# Minibinder edits against a Methanobrevibacter nucleoside-triphosphatase

The site on this Methanobrevibacter nucleoside-triphosphatase posed a problem of mixed chemistry. Aspartates, glutamates and loop backbone, all well hydrated in a free protein, lay beside a few nonpolar side chains. A binder had to cover this surface while compensating for the water it displaced.

Target sequence: MNIFLTGNVQVGKSTILNRFISSHPDLKIGGFKTLTNFDENRGIYRGVYIVPATKFEVDYSKHSHVGTRTHKRDAYPENFDLRGVEILNSPGDYDLILMDEIGFMETRALKFNRRVLEIPDSDVPVIGVVKPMMKGLPLDVKNHPDTTVLEVTVENREYVYLEFCELMENEVLG

Starting minibinder, 78 residues: PRLFRLFRDEDGRPRRRFPNGESGPAPRFAVRYLERRGPGMTAAQERAVARLLREALRARSFSERLAIRRRFNRVLRQ

All structures and binding outcomes described here were computed, and none was measured in an experiment. Each step edited the template, meaning the best design up to that point. Edited residues always belong to the binder, which faced the target with helices 1 and 3.

## Step 1: Asn73Arg

Asn73, in helix 3, had no stable contact with the target. Replacing it with arginine improved predicted binding, and the edit was kept. Arg73 formed salt bridges with target Asp93 and Asp95, suggesting that a longer, positive side chain reached carboxylates that asparagine could not.

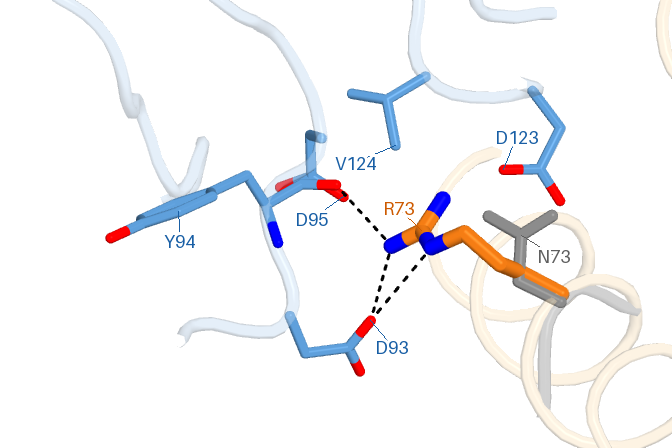
Asn73Arg near target Asp93, Asp95 and Asp123, with the old side chain gray, the new one orange and target residues blue. Only one of the repeated predictions is pictured each time, with dashes for its possible hydrogen bonds; the text counts only contacts that most of the models share.

## Step 2: Arg8Val + Phe62Leu

Arg8, in strand 1, made no lasting target contact, whereas Phe62, in helix 3, lay against target His24, Glu169 and Leu173. The pair underperformed the template in silico and was dropped. The variant could not be placed reliably on the target, so its contacts were unknown. Losing the aromatic ring was a plausible cause, but an effect of Val8 on the fold could not be excluded.

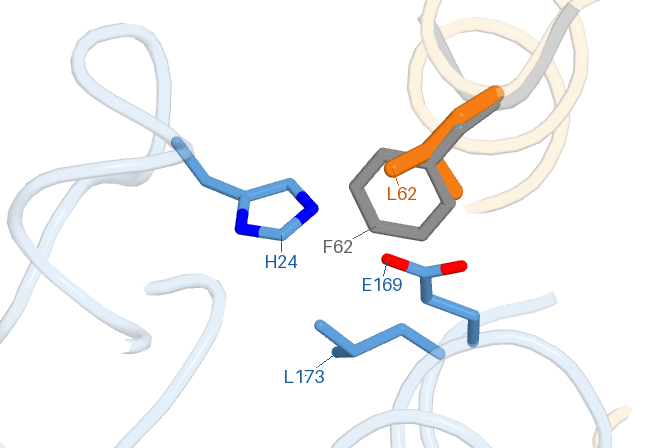
Phe62Leu, superimposed on the earlier design's pose, with target His24, Glu169 and Leu173.

## Step 3: Arg37Tyr

Arg37, in helix 1, had no consistent partner on the target. With tyrosine there, predicted affinity was higher, and the variant became the template. Tyr37 rested against target Asp123 and hydrogen-bonded to it. The rigid ring probably positioned a donor better than the flexible arginine had, despite the lost charge.

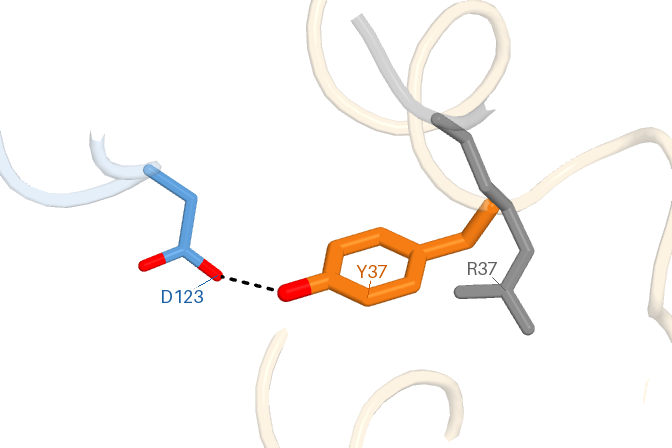
Arg37Tyr beside target Asp123.

## Step 4: Phe29Trp + Tyr33Leu

In helix 1, Phe29 touched target Gly174 and Tyr33 touched target Asp123. Together the edits were predicted to strengthen binding, and both were carried forward.

Trp29 spread across target Val172, Leu173 and Gly174 and hydrogen-bonded to the Gly174 backbone. Leu33 maintained the contact with target Asp123, which gained a salt bridge from binder Arg73. The larger indole, with its NH donor, offered a likely explanation, although neither edit was tested alone.

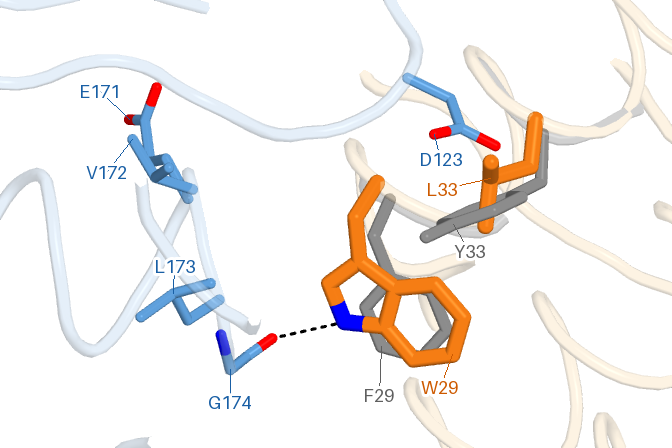
Phe29Trp + Tyr33Leu with target Asp123 and Glu171 through Gly174.

## Step 5: Arg69Asn

Arg69, in helix 3, hydrogen-bonded to the backbone of target Asp123 and leaned on target Leu173. Asparagine greatly reduced predicted binding and was not kept. Asn69 still touched Leu173 and bonded to its backbone, but no longer to Asp123, and binder Arg73 lost its salt bridges to target Asp93 and Asp123. A short, neutral side chain apparently could not span this acidic region.

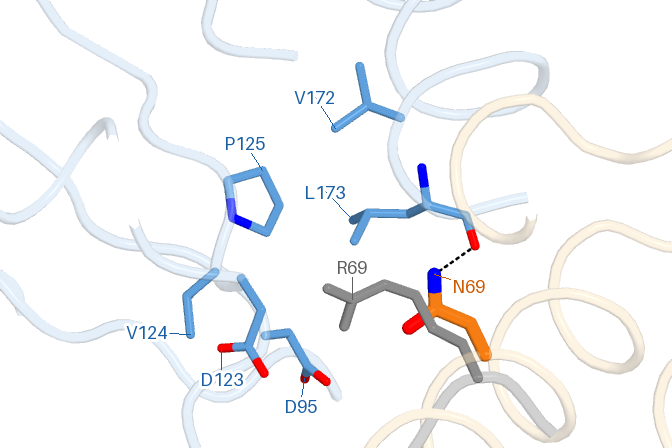
Arg69Asn among target Asp95, Asp123, Pro125 and Leu173.

## Step 6: Arg32Val

Arg32, in helix 1, lay against target Met1. Predicted binding was essentially unchanged with valine, so the template stood. Val32 only grazed Met1, which suggested that this contact contributed little.

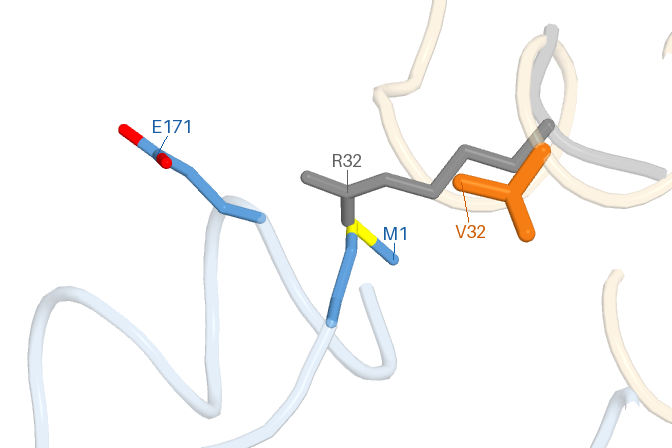
Arg32Val near target Met1 and Glu171.

## Step 7: Arg36Tyr + Phe62Val

Arg36, in helix 1, donated hydrogen bonds to the target backbone at Asp121 and Ser122, while Phe62 covered target His24, Glu169, Leu173 and Gly174. Predicted affinity was far lower for the pair, which was discarded.

Tyr36 found no stable partner, Val62 merely brushed target Asp26 and Leu27, and binder Trp29 lost packing against target Leu173 and Gly174. Both helices seemed to lose their fit, but the cost could not be divided between the edits.

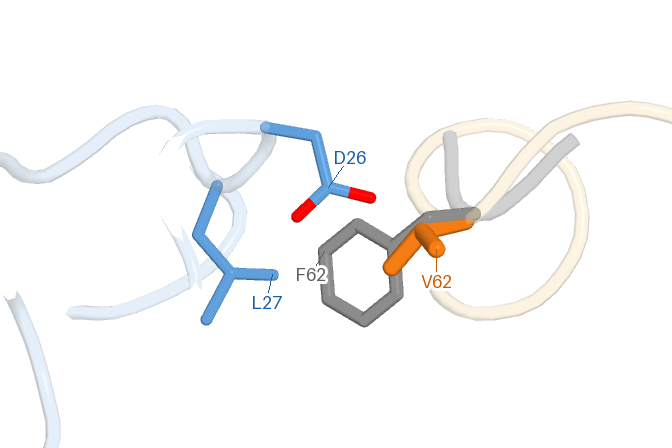
Phe62Val near target Asp26 and Leu27, with the old binder superimposed on the new pose.

## Step 8: Arg69Phe

Phenylalanine replaced the arginine that linked the target's Asp123 backbone and Leu173. The variant underperformed badly in silico, and Arg69 stayed. Phe69 retained the packing against Leu173 but had no side-chain donor for the backbone, so nonpolar bulk appeared insufficient here.

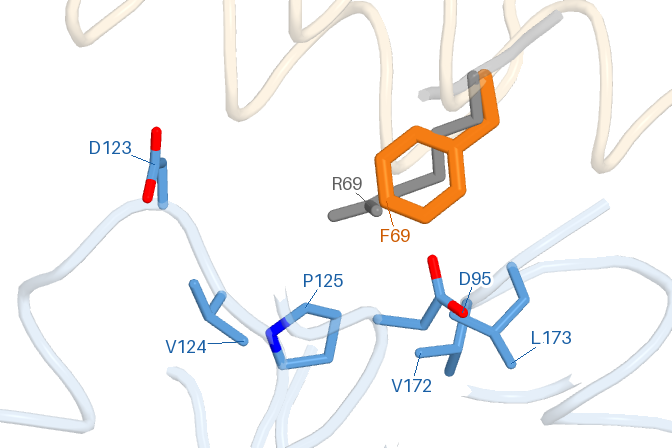
Arg69Phe with target Asp123, Pro125, Val172 and Leu173.

## Step 9: Arg69Val

A small, branched side chain next took the place of Arg69 between target Asp123 and Leu173. This edit was predicted to weaken binding sharply and was set aside. Val69 scarcely reached Leu173 and made no bond to Asp123. Taken with asparagine and phenylalanine, it implied that the position needed arginine's combination of reach, charge and donors.

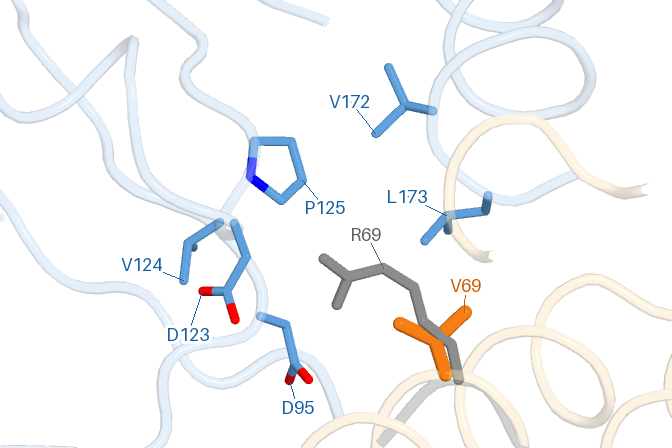
Arg69Val with target Asp123, Val124, Pro125 and Leu173.

## Step 10: Arg16Val

Arg16 sat in strand 2 without any persistent target contact. The valine variant outperformed the template in silico and replaced it. Val16 did not engage the target either, so the contacts did not explain the gain. Valine's preference for strands may have steadied the binder's fold.

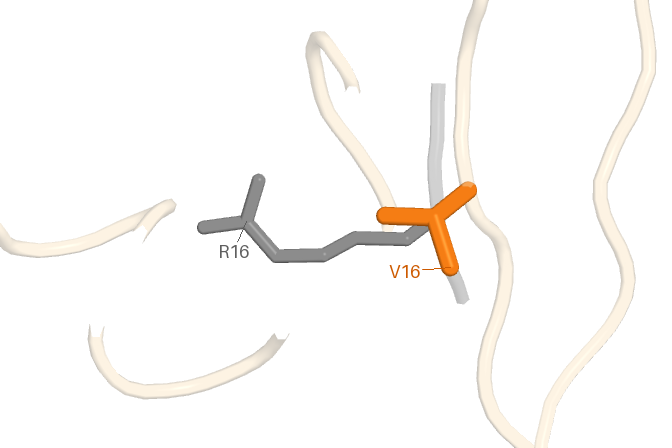
Arg16Val, with no target residue near enough to be drawn.

## Step 11: Arg28Glu

Arg28, in helix 1, lay along target Glu171 and formed a salt bridge with it. Reversing the charge strongly reduced predicted binding, and the edit was rejected. Glu28 made only a glancing contact with target Asn170, and neighbouring Trp29 lost its hold on target Gly174. Repulsion between carboxylates probably disturbed this end of the interface.

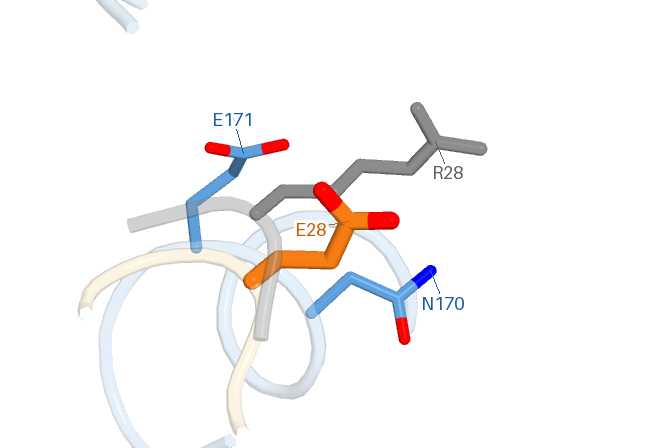
Arg28Glu beside target Asn170 and Glu171.

## Step 12: Phe62Tyr

This edit added a hydroxyl to the ring that contacted target His24, Glu169, Leu173 and Gly174. Predicted affinity was lower, and the template kept phenylalanine. Tyr62 retained only His24, while binder Arg69 lost its bond to the target's Asp123 backbone. The hydroxyl may have been too bulky or too polar for the space around the ring.

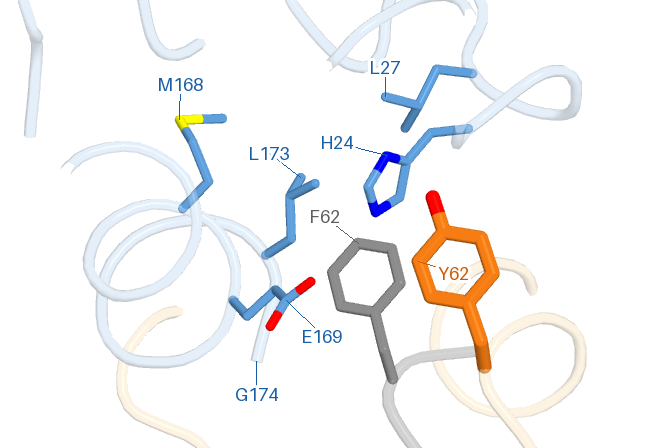
Phe62Tyr among target His24, Leu27, Glu169, Leu173 and Gly174.

## Step 13: Phe62Tyr + Arg70His

The same ring edit was combined with a change at Arg70, in helix 3, which bonded to the backbone of target Asp26 and paired with target Asp95. The combination was predicted to weaken binding greatly and was not adopted.

Tyr62 touched target His24 and Leu173. His70 hydrogen-bonded to Asp95, but the salt bridge and the Asp26 bond were gone from this position. Since Phe62Tyr alone had cost less, the shorter, mostly neutral histidine likely added to the loss.

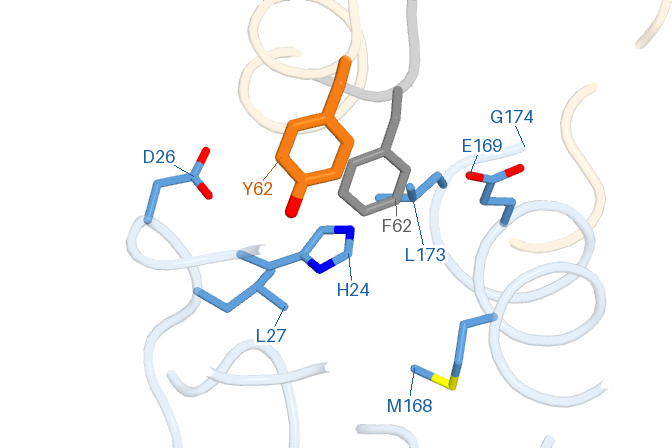
Phe62Tyr with target His24, Asp26, Leu27, Glu169 and Leu173.

## Step 14: Arg28Lys

Lysine replaced the arginine paired with target Glu171. Predicted affinity stayed about level, and Arg28 remained in the template. Lys28 preserved both the packing and the salt bridge. Set against the glutamate result, this suggested that positive charge mattered more than which group carried it.

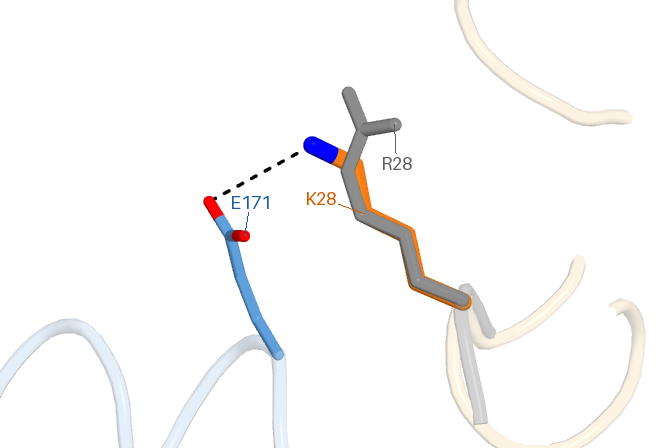
Arg28Lys beside target Glu171.

## Step 15: Ser63Asn

Ser63, in helix 3, had only marginal contact with target Asp26. The asparagine variant roughly matched the template in silico and was not carried forward. Asn63 had no regular target partner, consistent with a peripheral position.

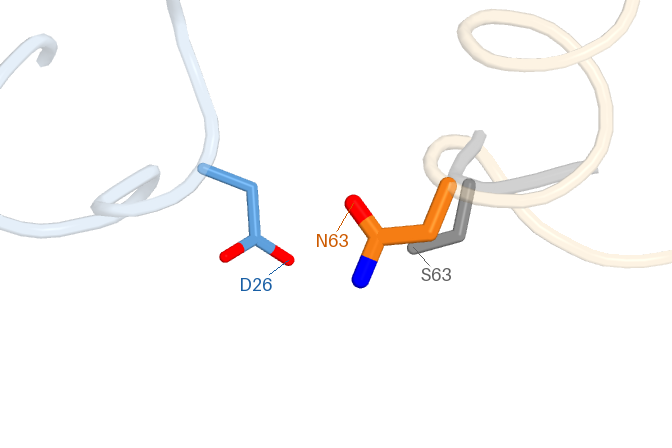
Ser63Asn near target Asp26.

## Step 16: Trp29Asp

Trp29 covered target Val172 through Gly174 and bonded to the Gly174 backbone. With aspartate, predicted binding was severely reduced, so tryptophan stayed. Asp29 held no stable contact, and binder Arg69 lost its bond to target Asp123. The edit probably cost both the broad packing surface and the hydrogen-bond donor, while bringing negative charge toward an acidic site.

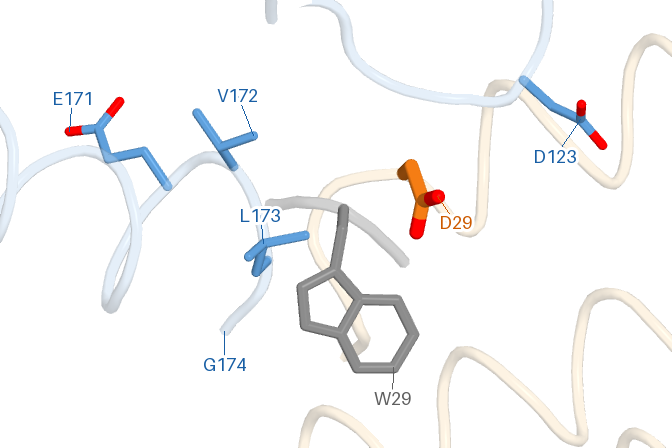
Trp29Asp with target Asp123 and Glu171 through Gly174.

## Step 17: Arg36Met + Arg74Lys

Arg36 bonded to the backbone of target Asp121 and touched target Ser122, while Arg74, in helix 3, just reached target Asp93. The pair left predicted binding about unchanged, and the template was retained.

Met36 lay against target Ser122 and Asp123, and Lys74 made no lasting contact. Binder Arg32 took over the bond to the Asp121 backbone, which, along with methionine's packing, may have compensated for the loss of Arg36.

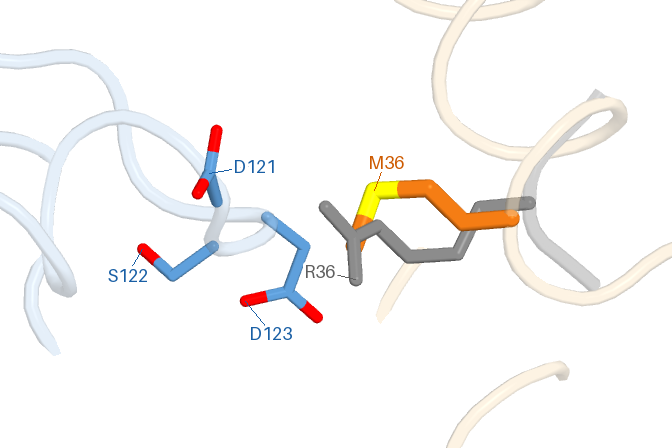
Arg36Met beside target Asp121, Ser122 and Asp123.

## Asn73Arg + Arg37Tyr + Phe29Trp + Tyr33Leu + Arg16Val

The best design was the template established in step 10, which far outperformed the start in silico and had a confidently predicted interface.

Final sequence: PRLFRLFRDEDGRPRVRFPNGESGPAPRWAVRLLERYGPGMTAAQERAVARLLREALRARSFSERLAIRRRFRRVLRQ

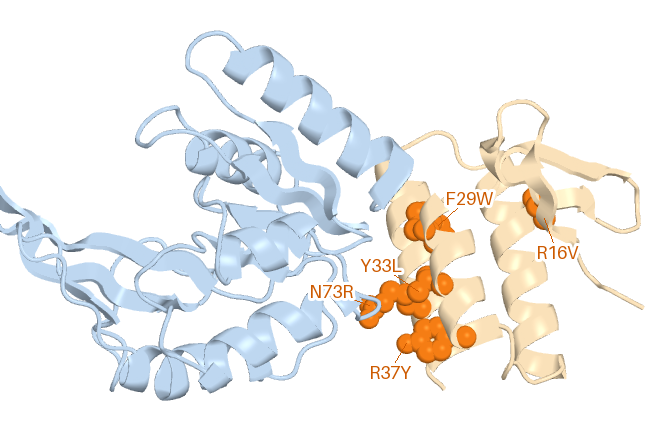
The whole final complex, with the target pale blue, the binder pale orange and side chains that differ from the start as orange spheres.

The predictions favored positive side chains and hydrogen-bond donors facing the target's acidic loops. On helix 3, that meant Arg69 reaching the target's Asp123 backbone, Arg70 linking target Asp26 and Asp95, and Arg73 pairing with target Asp93 and Asp123. On helix 1, it meant tyrosine at 37 against target Asp123, and arginine or lysine at 28 opposite target Glu171.

Around target Leu173, they favored aromatic packing from phenylalanine at binder position 62 and tryptophan at 29, the latter introduced alongside Leu33. Valine was preferred at 16, away from the interface. Binder positions 32 and 63 tolerated the edits tried, as did 36 and 74 when changed together to methionine and lysine. The changes to avoid, by these predictions, were acidic residues at 28 or 29, neutral replacements for Arg69, tyrosine at 62 and, on the evidence of paired edits only, smaller side chains at 62 or histidine at 70.